# Reading a nanobody's interface with YsnE

Our starting design is a 122-residue nanobody modelled against YsnE, a putative bacterial N-acetyltransferase.

Target sequence: MLHYLRTTSSHSDFVALVRLLDADLKLRDGDDHAFYNQFNSIANIRHALLAYQGDTPVGCGALKAYDEQTLELKRMYVRPEYRRQGIARGLLSELERWAQELGYRQLILETGQAQPEAIALYRHSGWQLIPNYGQYAGVTNSVCMQKLLQP

Starting design: EVQLVESGGGLVQPGGSLTLSCAASGFPFSLWIMAWYRQAPGKKRELVAGINSDGITKYADSVKGRFTISRDNAKNSVYLQMNSLRAEDTAVYYCAAAIGDYDSGAAGVRYWGQGTLVTVSS

Predicted complex (target, then binder):
């Protein structure tokens, strides 16, 4: 039975899923991933979402404050054996609803150009391309997207 | 265009000191992780030190206590103070700029400098 839990980055199931995401990135990013990972803390994420199939944590996502009107979507992950079952769409829908309940006007995100399934998910969910923001300015293989939320 | 330009390399005696500088442009320097790498002849390029946007530093075990990385966001510059130099520190030293965010599709170095040679020889 699929259900979602709103929590924080201190939840052990969220930490475990982020470690699985880290492991996937390590396979792509080579030997220095662990060194740079020491700078990429999740300690201050107050809005983390878990997806459960029964008692099994199968996916996660998070919202991180960007400015007074904007949250950044972070840490989207679904375990490989649970993919293509609509779990990522459900996580995204719940995070969007949560952001609206919190009173934010928009969501932003960054993903890689080489992730066409992720880009397609966001486009089909009403996200639009925007110029690269923040640390992604000038990063040519990054794709940045935005979704405006209803007041 | 992104540029990373190293300077300060040279010949130094064992036990001596050097300061390397890297001048950066063309990206949001203050938001990025900056790092120093080195490569000795015939060897794999290795990470030496990194510093994040908040000034938090990390070092390879081989240089801890001898090298200090720092940054000056007003000058878009990163520095490597190298003390107590040893023959095994002889290498070309590279400035590197990195994004450390997992969701961005690539943690690790995005831009490299052309390098500055450090030779430690008696």
């Amino acid at each position: 039975m699929l259900h979602y839990l709103r929590t924080t980055s201190s939840h052990s199931d969220f930490v475990a899923l982020v470690r699985l995401l880290d492991a996937d990135l390590k396979l792509r990013d080579g030997d220095d991933h662990a060194f740079y990972n020491q700078f990429n803390s999740i300690a201050n994420i107050r809005h983390a979402l878990l997806a459960y199939q029964g008692d099994t944590p199968v996916g996660c996502g998070a919202l991180k404050a960007y400015d007074e009107q904007t949250l950044e979507l972070k840490r989207m992950y679904v375990r490989p054996e649970y993919r293509r079952q609509g779990i990522a769409r459900g996580l995204l829908s719940e995070l969007e609803r949560w952001a609206q309940e919190l009173g934010y006007r928009q969501l932003i995100l960054e993903t890689g150009q080489a992730q066409p399934e992720a880009i397609a998910l966001y486009r089909h969910s009403g996200w639009q391309l925007i110029p690269n923001y923040g640390q992604y300015a000038g990063v040519t293989n990054s794709v940045c997207m935005q979704k405006l939320l209803q007041p | 265009e992104v540029q990373l330009v190293e300077s300060g390399g040279g010949l130094v005696q064992p036990g001596g000191s050097l300061t390397l500088s890297c001048a950066a442009s063309g990206f949001p320097f203050s938001l990025w992780i900056m790092a120093w790498y080195r490569q000795a002849p015939g060897k794999k390029r290795e990470l030496v030190a990194g510093i994040n946007s908040d000034g938090i530093t990390k070092y390879a075990d081989s240089v801890k206590g001898r090298f200090t990385i720092s940054r000056d966001n007003a000058k878009n510059s990163v520095y490597l103070q190298m003390n107590s130099l040893r023959a095994e520190d002889t290498a070309v030293y590279y400035c590197a700029a990195a994004i450390g965010d997992y969701d961005s599709g690539a943690a690790g170095v995005r831009y490299w400098g052309q390098g500055t040679l450090v030779t430690v020889s008696s």

Numbering is sequential along each chain and follows no antibody scheme. The binder's Ile33, Tyr37, Leu47, Asn52 and Lys58 cover a target helix bearing Phe35, Tyr36 and Phe39. CDR1 meets the target loop around Gln135, while CDR3 brings Asp101 and Asp103 to the target's Lys74 and Arg75.

Structures and outcomes here are all computed: a model's assessment of the interface, not an experiment, gives each verdict. We compare each design with the baseline, the best one so far.

## Isoleucine 51 to phenylalanine

What does changing isoleucine 51 to phenylalanine mean for binding?

Prediction: Decline. This CDR2 isoleucine only grazes the target's Phe39, and with phenylalanine the binder cannot be placed reliably. So faint a contact does not explain the loss. We keep isoleucine.

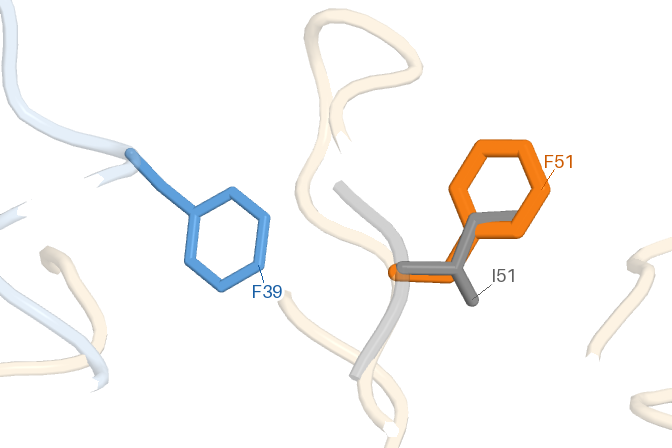
Isoleucine 51 to phenylalanine near target Phe39, overlaid on the baseline pose, with the old side chain gray, the new orange and the target blue. In every panel, a dashed line is a polar contact in that particular model; the discussion ignores those that don't recur across predictions.

## Alanine 98 to arginine and isoleucine 99 to leucine

How does a design with alanine 98 to arginine and isoleucine 99 to leucine stack up against the baseline?

Prediction: Ahead of it. In CDR3, Arg98 keeps alanine's contact with target Tyr36 and adds a salt bridge to target Asp29. Leu99 rests against target Gln135, as isoleucine does. Elsewhere, the binder's Leu47 reaches target Asp32, and its Asp103 pairs with target Lys74. The added charge pairs plausibly help, but we cannot credit either change alone. Both enter the baseline.

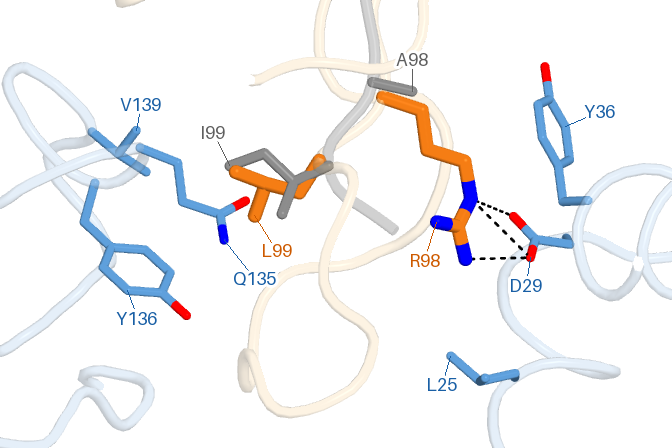
Alanine 98 to arginine and isoleucine 99 to leucine, with target Asp29, Tyr36 and Gln135.

## Alanine 106 to leucine and arginine 110 to asparagine

With alanine 106 to leucine and arginine 110 to asparagine, does the binder gain or lose affinity?

Prediction: It loses a great deal. In the baseline CDR3, Ala106 skims the target's Arg28 and Asn141, and Arg110 skims the target's Val139 and Asn141. The new design has no dependable pose. Added bulk or lost charge could be responsible, and we cannot separate them. Neither change stays.

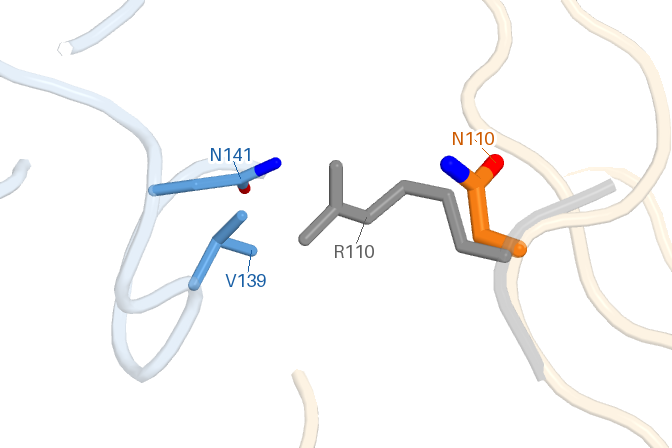
Arginine 110 to asparagine, overlaid on the baseline pose beside target Val139 and Asn141.

## Glycine 105 to serine

Would changing glycine 105 to serine hurt binding?

Prediction: Yes, badly. This CDR3 glycine lies lightly against the target's Arg28, Glu110, Gly112 and Gln115, and with serine the binder's placement becomes uncertain. Perhaps the hydroxyl suits this spot poorly, or the loop prefers another shape. The baseline stands.

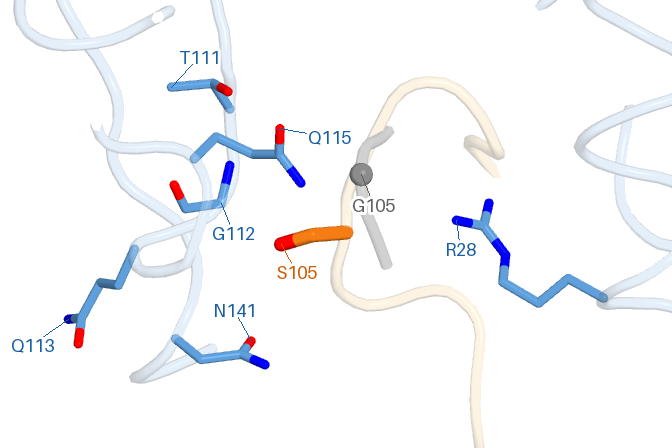
Glycine 105 to serine among target Arg28, Gly112 and Gln115.

## Tryptophan 32 to tyrosine

How would you characterise the effect of tryptophan 32 to tyrosine?

Prediction: Improved binding. Both CDR1 residues lie against target Gln135 and hydrogen-bond to its backbone. Tyrosine gives up contact with target Val139, while the binder's Asp101 gains one with target Tyr136. The smaller ring may let neighbouring loops settle closer. Tyr32 joins the baseline.

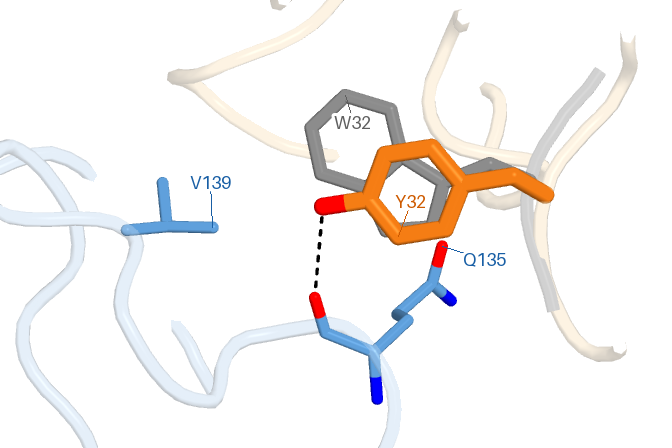
Tryptophan 32 to tyrosine beside target Gln135 and Val139.

## Lysine 58 to arginine

What verdict describes the effect of lysine 58 to arginine on binding?

Prediction: None. Either long, positive side chain in this CDR2 position lies along the target's Phe35, Gln38 and Phe39. Arginine adds a hydrogen bond to that glutamine without evident benefit, so lysine stays.

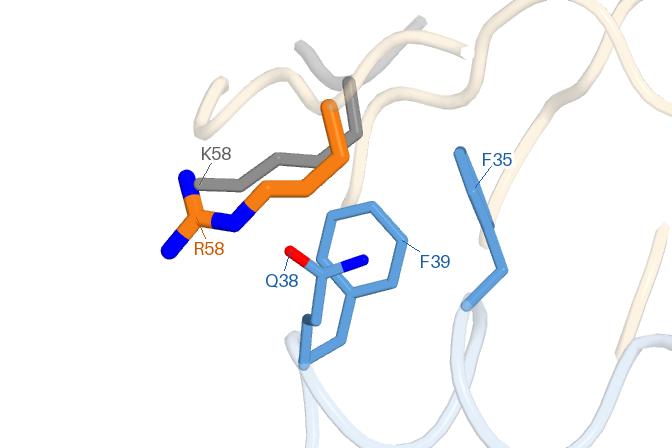
Lysine 58 to arginine with target Phe35, Gln38 and Phe39.

## Isoleucine 56 to methionine

Where does isoleucine 56 to methionine leave us relative to the baseline?

Prediction: Roughly level. Both hydrophobic side chains reach from CDR2 to target Phe39, apparently doing the same job. A hydrogen bond also appears between the binder's Gly105 backbone and target Arg28. We retain isoleucine.

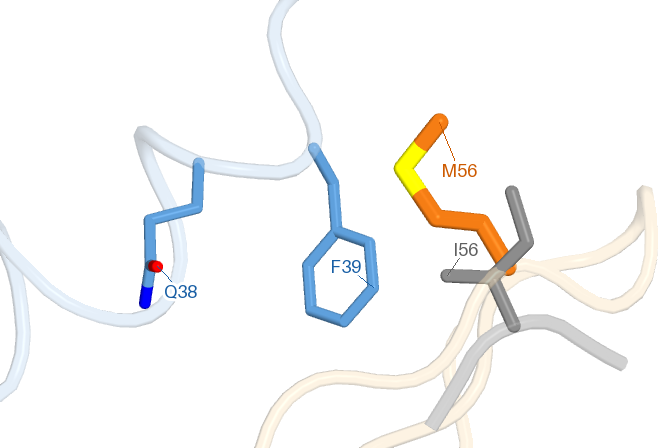
Isoleucine 56 to methionine near target Gln38 and Phe39.

## Lysine 58 to arginine and arginine 98 to glutamine

Is affinity gained or lost when lysine 58 to arginine accompanies arginine 98 to glutamine?

Prediction: Lost, by a wide margin. The baseline has Lys58 on the target helix and Arg98 contacting target Asp29 and Tyr36; the new design yields no trustworthy arrangement. Since Arg58 alone is neutral, suspicion falls on Gln98, which lacks the charge for a salt bridge. We keep neither.

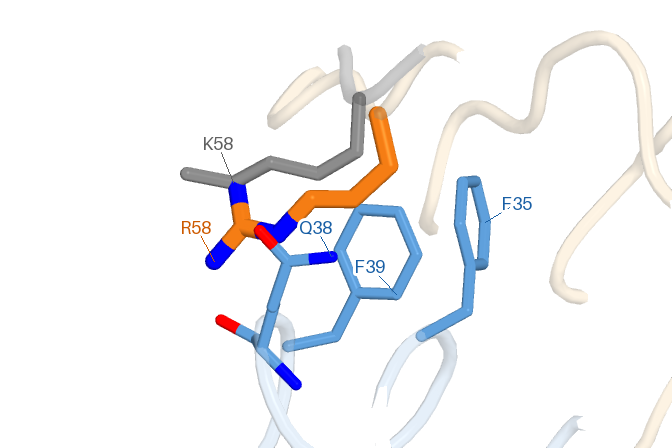
Lysine 58 to arginine, overlaid on the baseline pose with target Phe35, Gln38 and Phe39.

## Lysine 58 to tyrosine

Would lysine 58 to tyrosine weaken the binder's hold?

Prediction: Yes, severely. Lysine stretches across the target's Phe35, Gln38 and Phe39, whereas tyrosine leaves the pose unresolved. With arginine tolerated, we can infer that this site prefers a flexible, positive chain to a rigid ring, despite its aromatic neighbours. Lysine remains.

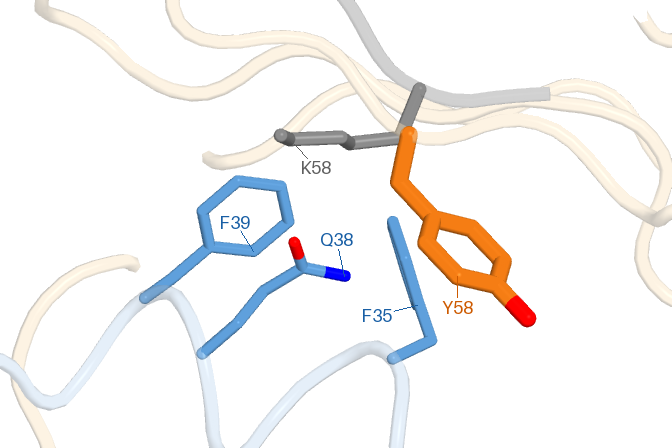
Lysine 58 to tyrosine beside target Phe35, Gln38 and Phe39.

## Glycine 105 to proline

What binding outcome do you expect from glycine 105 to proline?

Prediction: Improved binding. Where glycine makes only glancing contact, proline rests against the target's Thr111 and Gly112, and its backbone hydrogen-bonds to target Arg28. The binder's Val109 also gains contact with target Tyr36. Unlike serine, proline restricts the backbone and offers a nonpolar ring, which may hold CDR3 in a fitting shape. Pro105 enters the baseline.

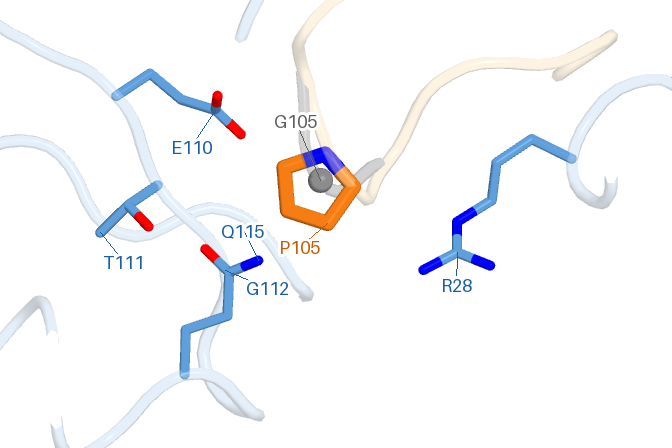
Glycine 105 to proline with target Arg28, Thr111 and Gly112.

## Tyrosine 102 to leucine

Briefly, what is the consequence of tyrosine 102 to leucine for binding?

Prediction: Steep decline. This CDR3 tyrosine touches target Asn40, and leucine touches target Tyr36 and Asn37 as well. Other contacts shift: the binder's Asp103 gains a salt bridge to target Arg75, but its Asp101 and Val109 lose target Tyr136 and Tyr36, respectively. These trades do not clearly explain the loss, though the ring may support the loop's shape. Tyrosine stays.

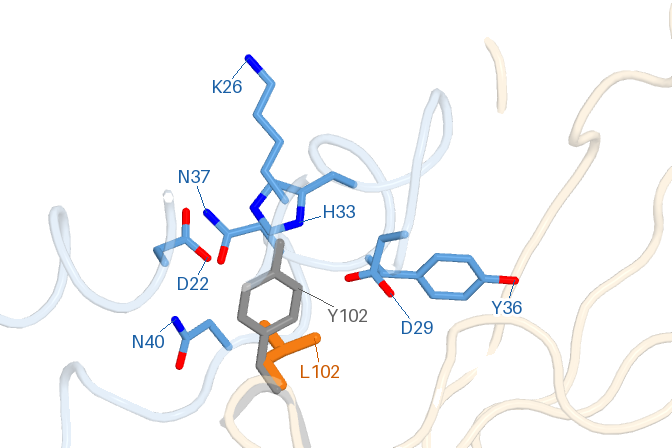
Tyrosine 102 to leucine near target Tyr36, Asn37 and Asn40.

## Proline 105 to serine

How does proline 105 to serine compare with the baseline?

Prediction: Far behind it. Proline engages the target's Arg28, Thr111 and Gly112, while serine again gives no convincing placement. Size alone seems an unlikely cause, since both smaller glycine and larger proline fare better. We keep proline.

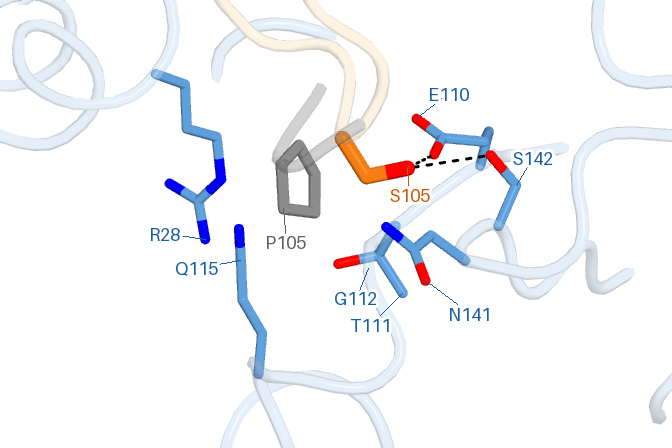
Proline 105 to serine among target Arg28, Thr111 and Gly112.

## Aspartate 103 to glutamate

Does aspartate 103 to glutamate raise or lower affinity?

Prediction: Neither; affinity is about the same. This CDR3 aspartate forms a salt bridge with target Lys74 and a hydrogen bond to the backbone of target Arg75. Glutamate keeps both and adds a salt bridge to that arginine, while the binder's Val109 loses target Tyr36. Either acid appears to serve, and aspartate stays.

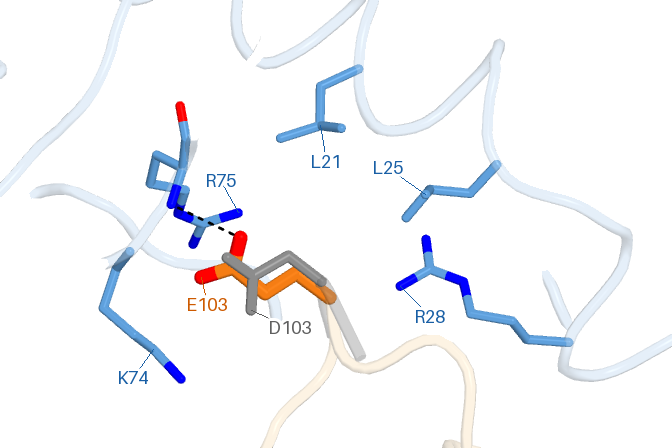
Aspartate 103 to glutamate with target Lys74 and Arg75.

## Aspartate 103 to arginine

Would aspartate 103 to arginine hurt how the binder sticks?

Prediction: Yes, greatly. Arginine abandons the target's Lys74 and Arg75, instead touching target Leu25 and hydrogen-bonding to the target's Thr111 and Glu110 backbone. Like charges probably push it away, and the new contacts seem a poor substitute for the salt bridge. The baseline stands.

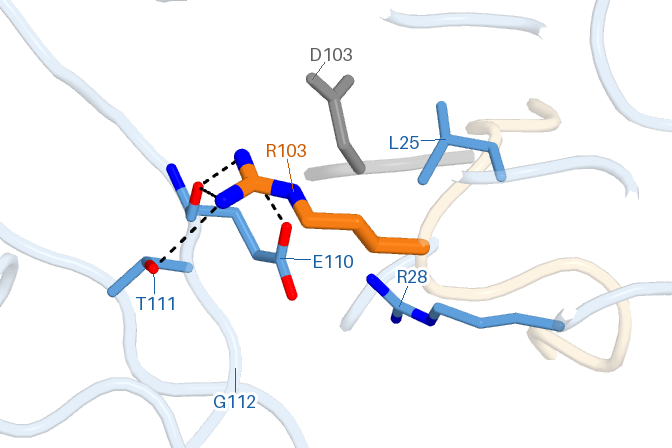
Aspartate 103 to arginine near target Leu25, Glu110 and Thr111, with the baseline binder overlaid on the new pose.

## Threonine 57 to tryptophan

How would you describe binding after threonine 57 to tryptophan?

Prediction: Essentially unchanged. Both CDR2 residues merely brush target Phe39, so the extra bulk probably lies outside the interface. Threonine stays.

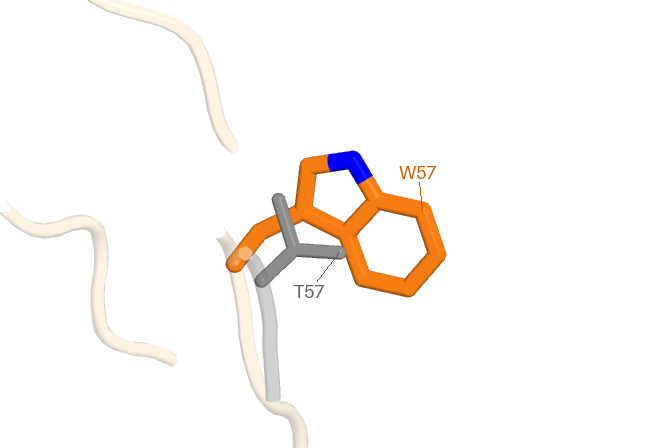
Threonine 57 to tryptophan, with no target residue near enough to be drawn.

## What does YsnE want from a binder?

The best design carries Tyr32, Arg98, Leu99 and Pro105, and is predicted to bind far better than the start, with a confidently modelled interface.

Final design: EVQLVESGGGLVQPGGSLTLSCAASGFPFSLYIMAWYRQAPGKKRELVAGINSDGITKYADSVKGRFTISRDNAKNSVYLQMNSLRAEDTAVYYCAARLGDYDSPAAGVRYWGQGTLVTVSS

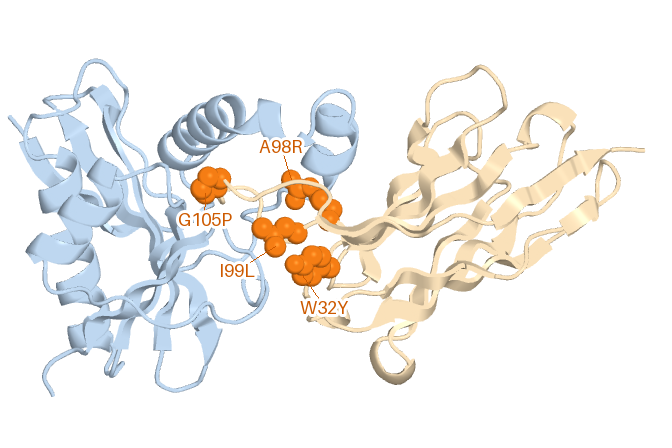
The final complex, with the target pale blue, the binder pale orange and side chains that differ from the start as orange spheres.

The predictions favor a CDR3 that matches the target's charges: an acid at binder position 103 for target Lys74 and Arg75, and probably arginine at 98, seen here alongside Leu99, for target Asp29. They also favor the binder's Pro105 against the target's Thr111 and Gly112, its Tyr102 beside target Asn40, and its Tyr32 at target Gln135. Across the target's aromatic helix, binder position 58 suits lysine or arginine, while 56 and 57 tolerate the alternatives tried.

In the binder, the predictions argue against serine at 105, arginine at 103, leucine at 102, and the aromatic replacements at 51 and 58. They also disfavor Leu106 paired with Asn110, and probably glutamine at 98.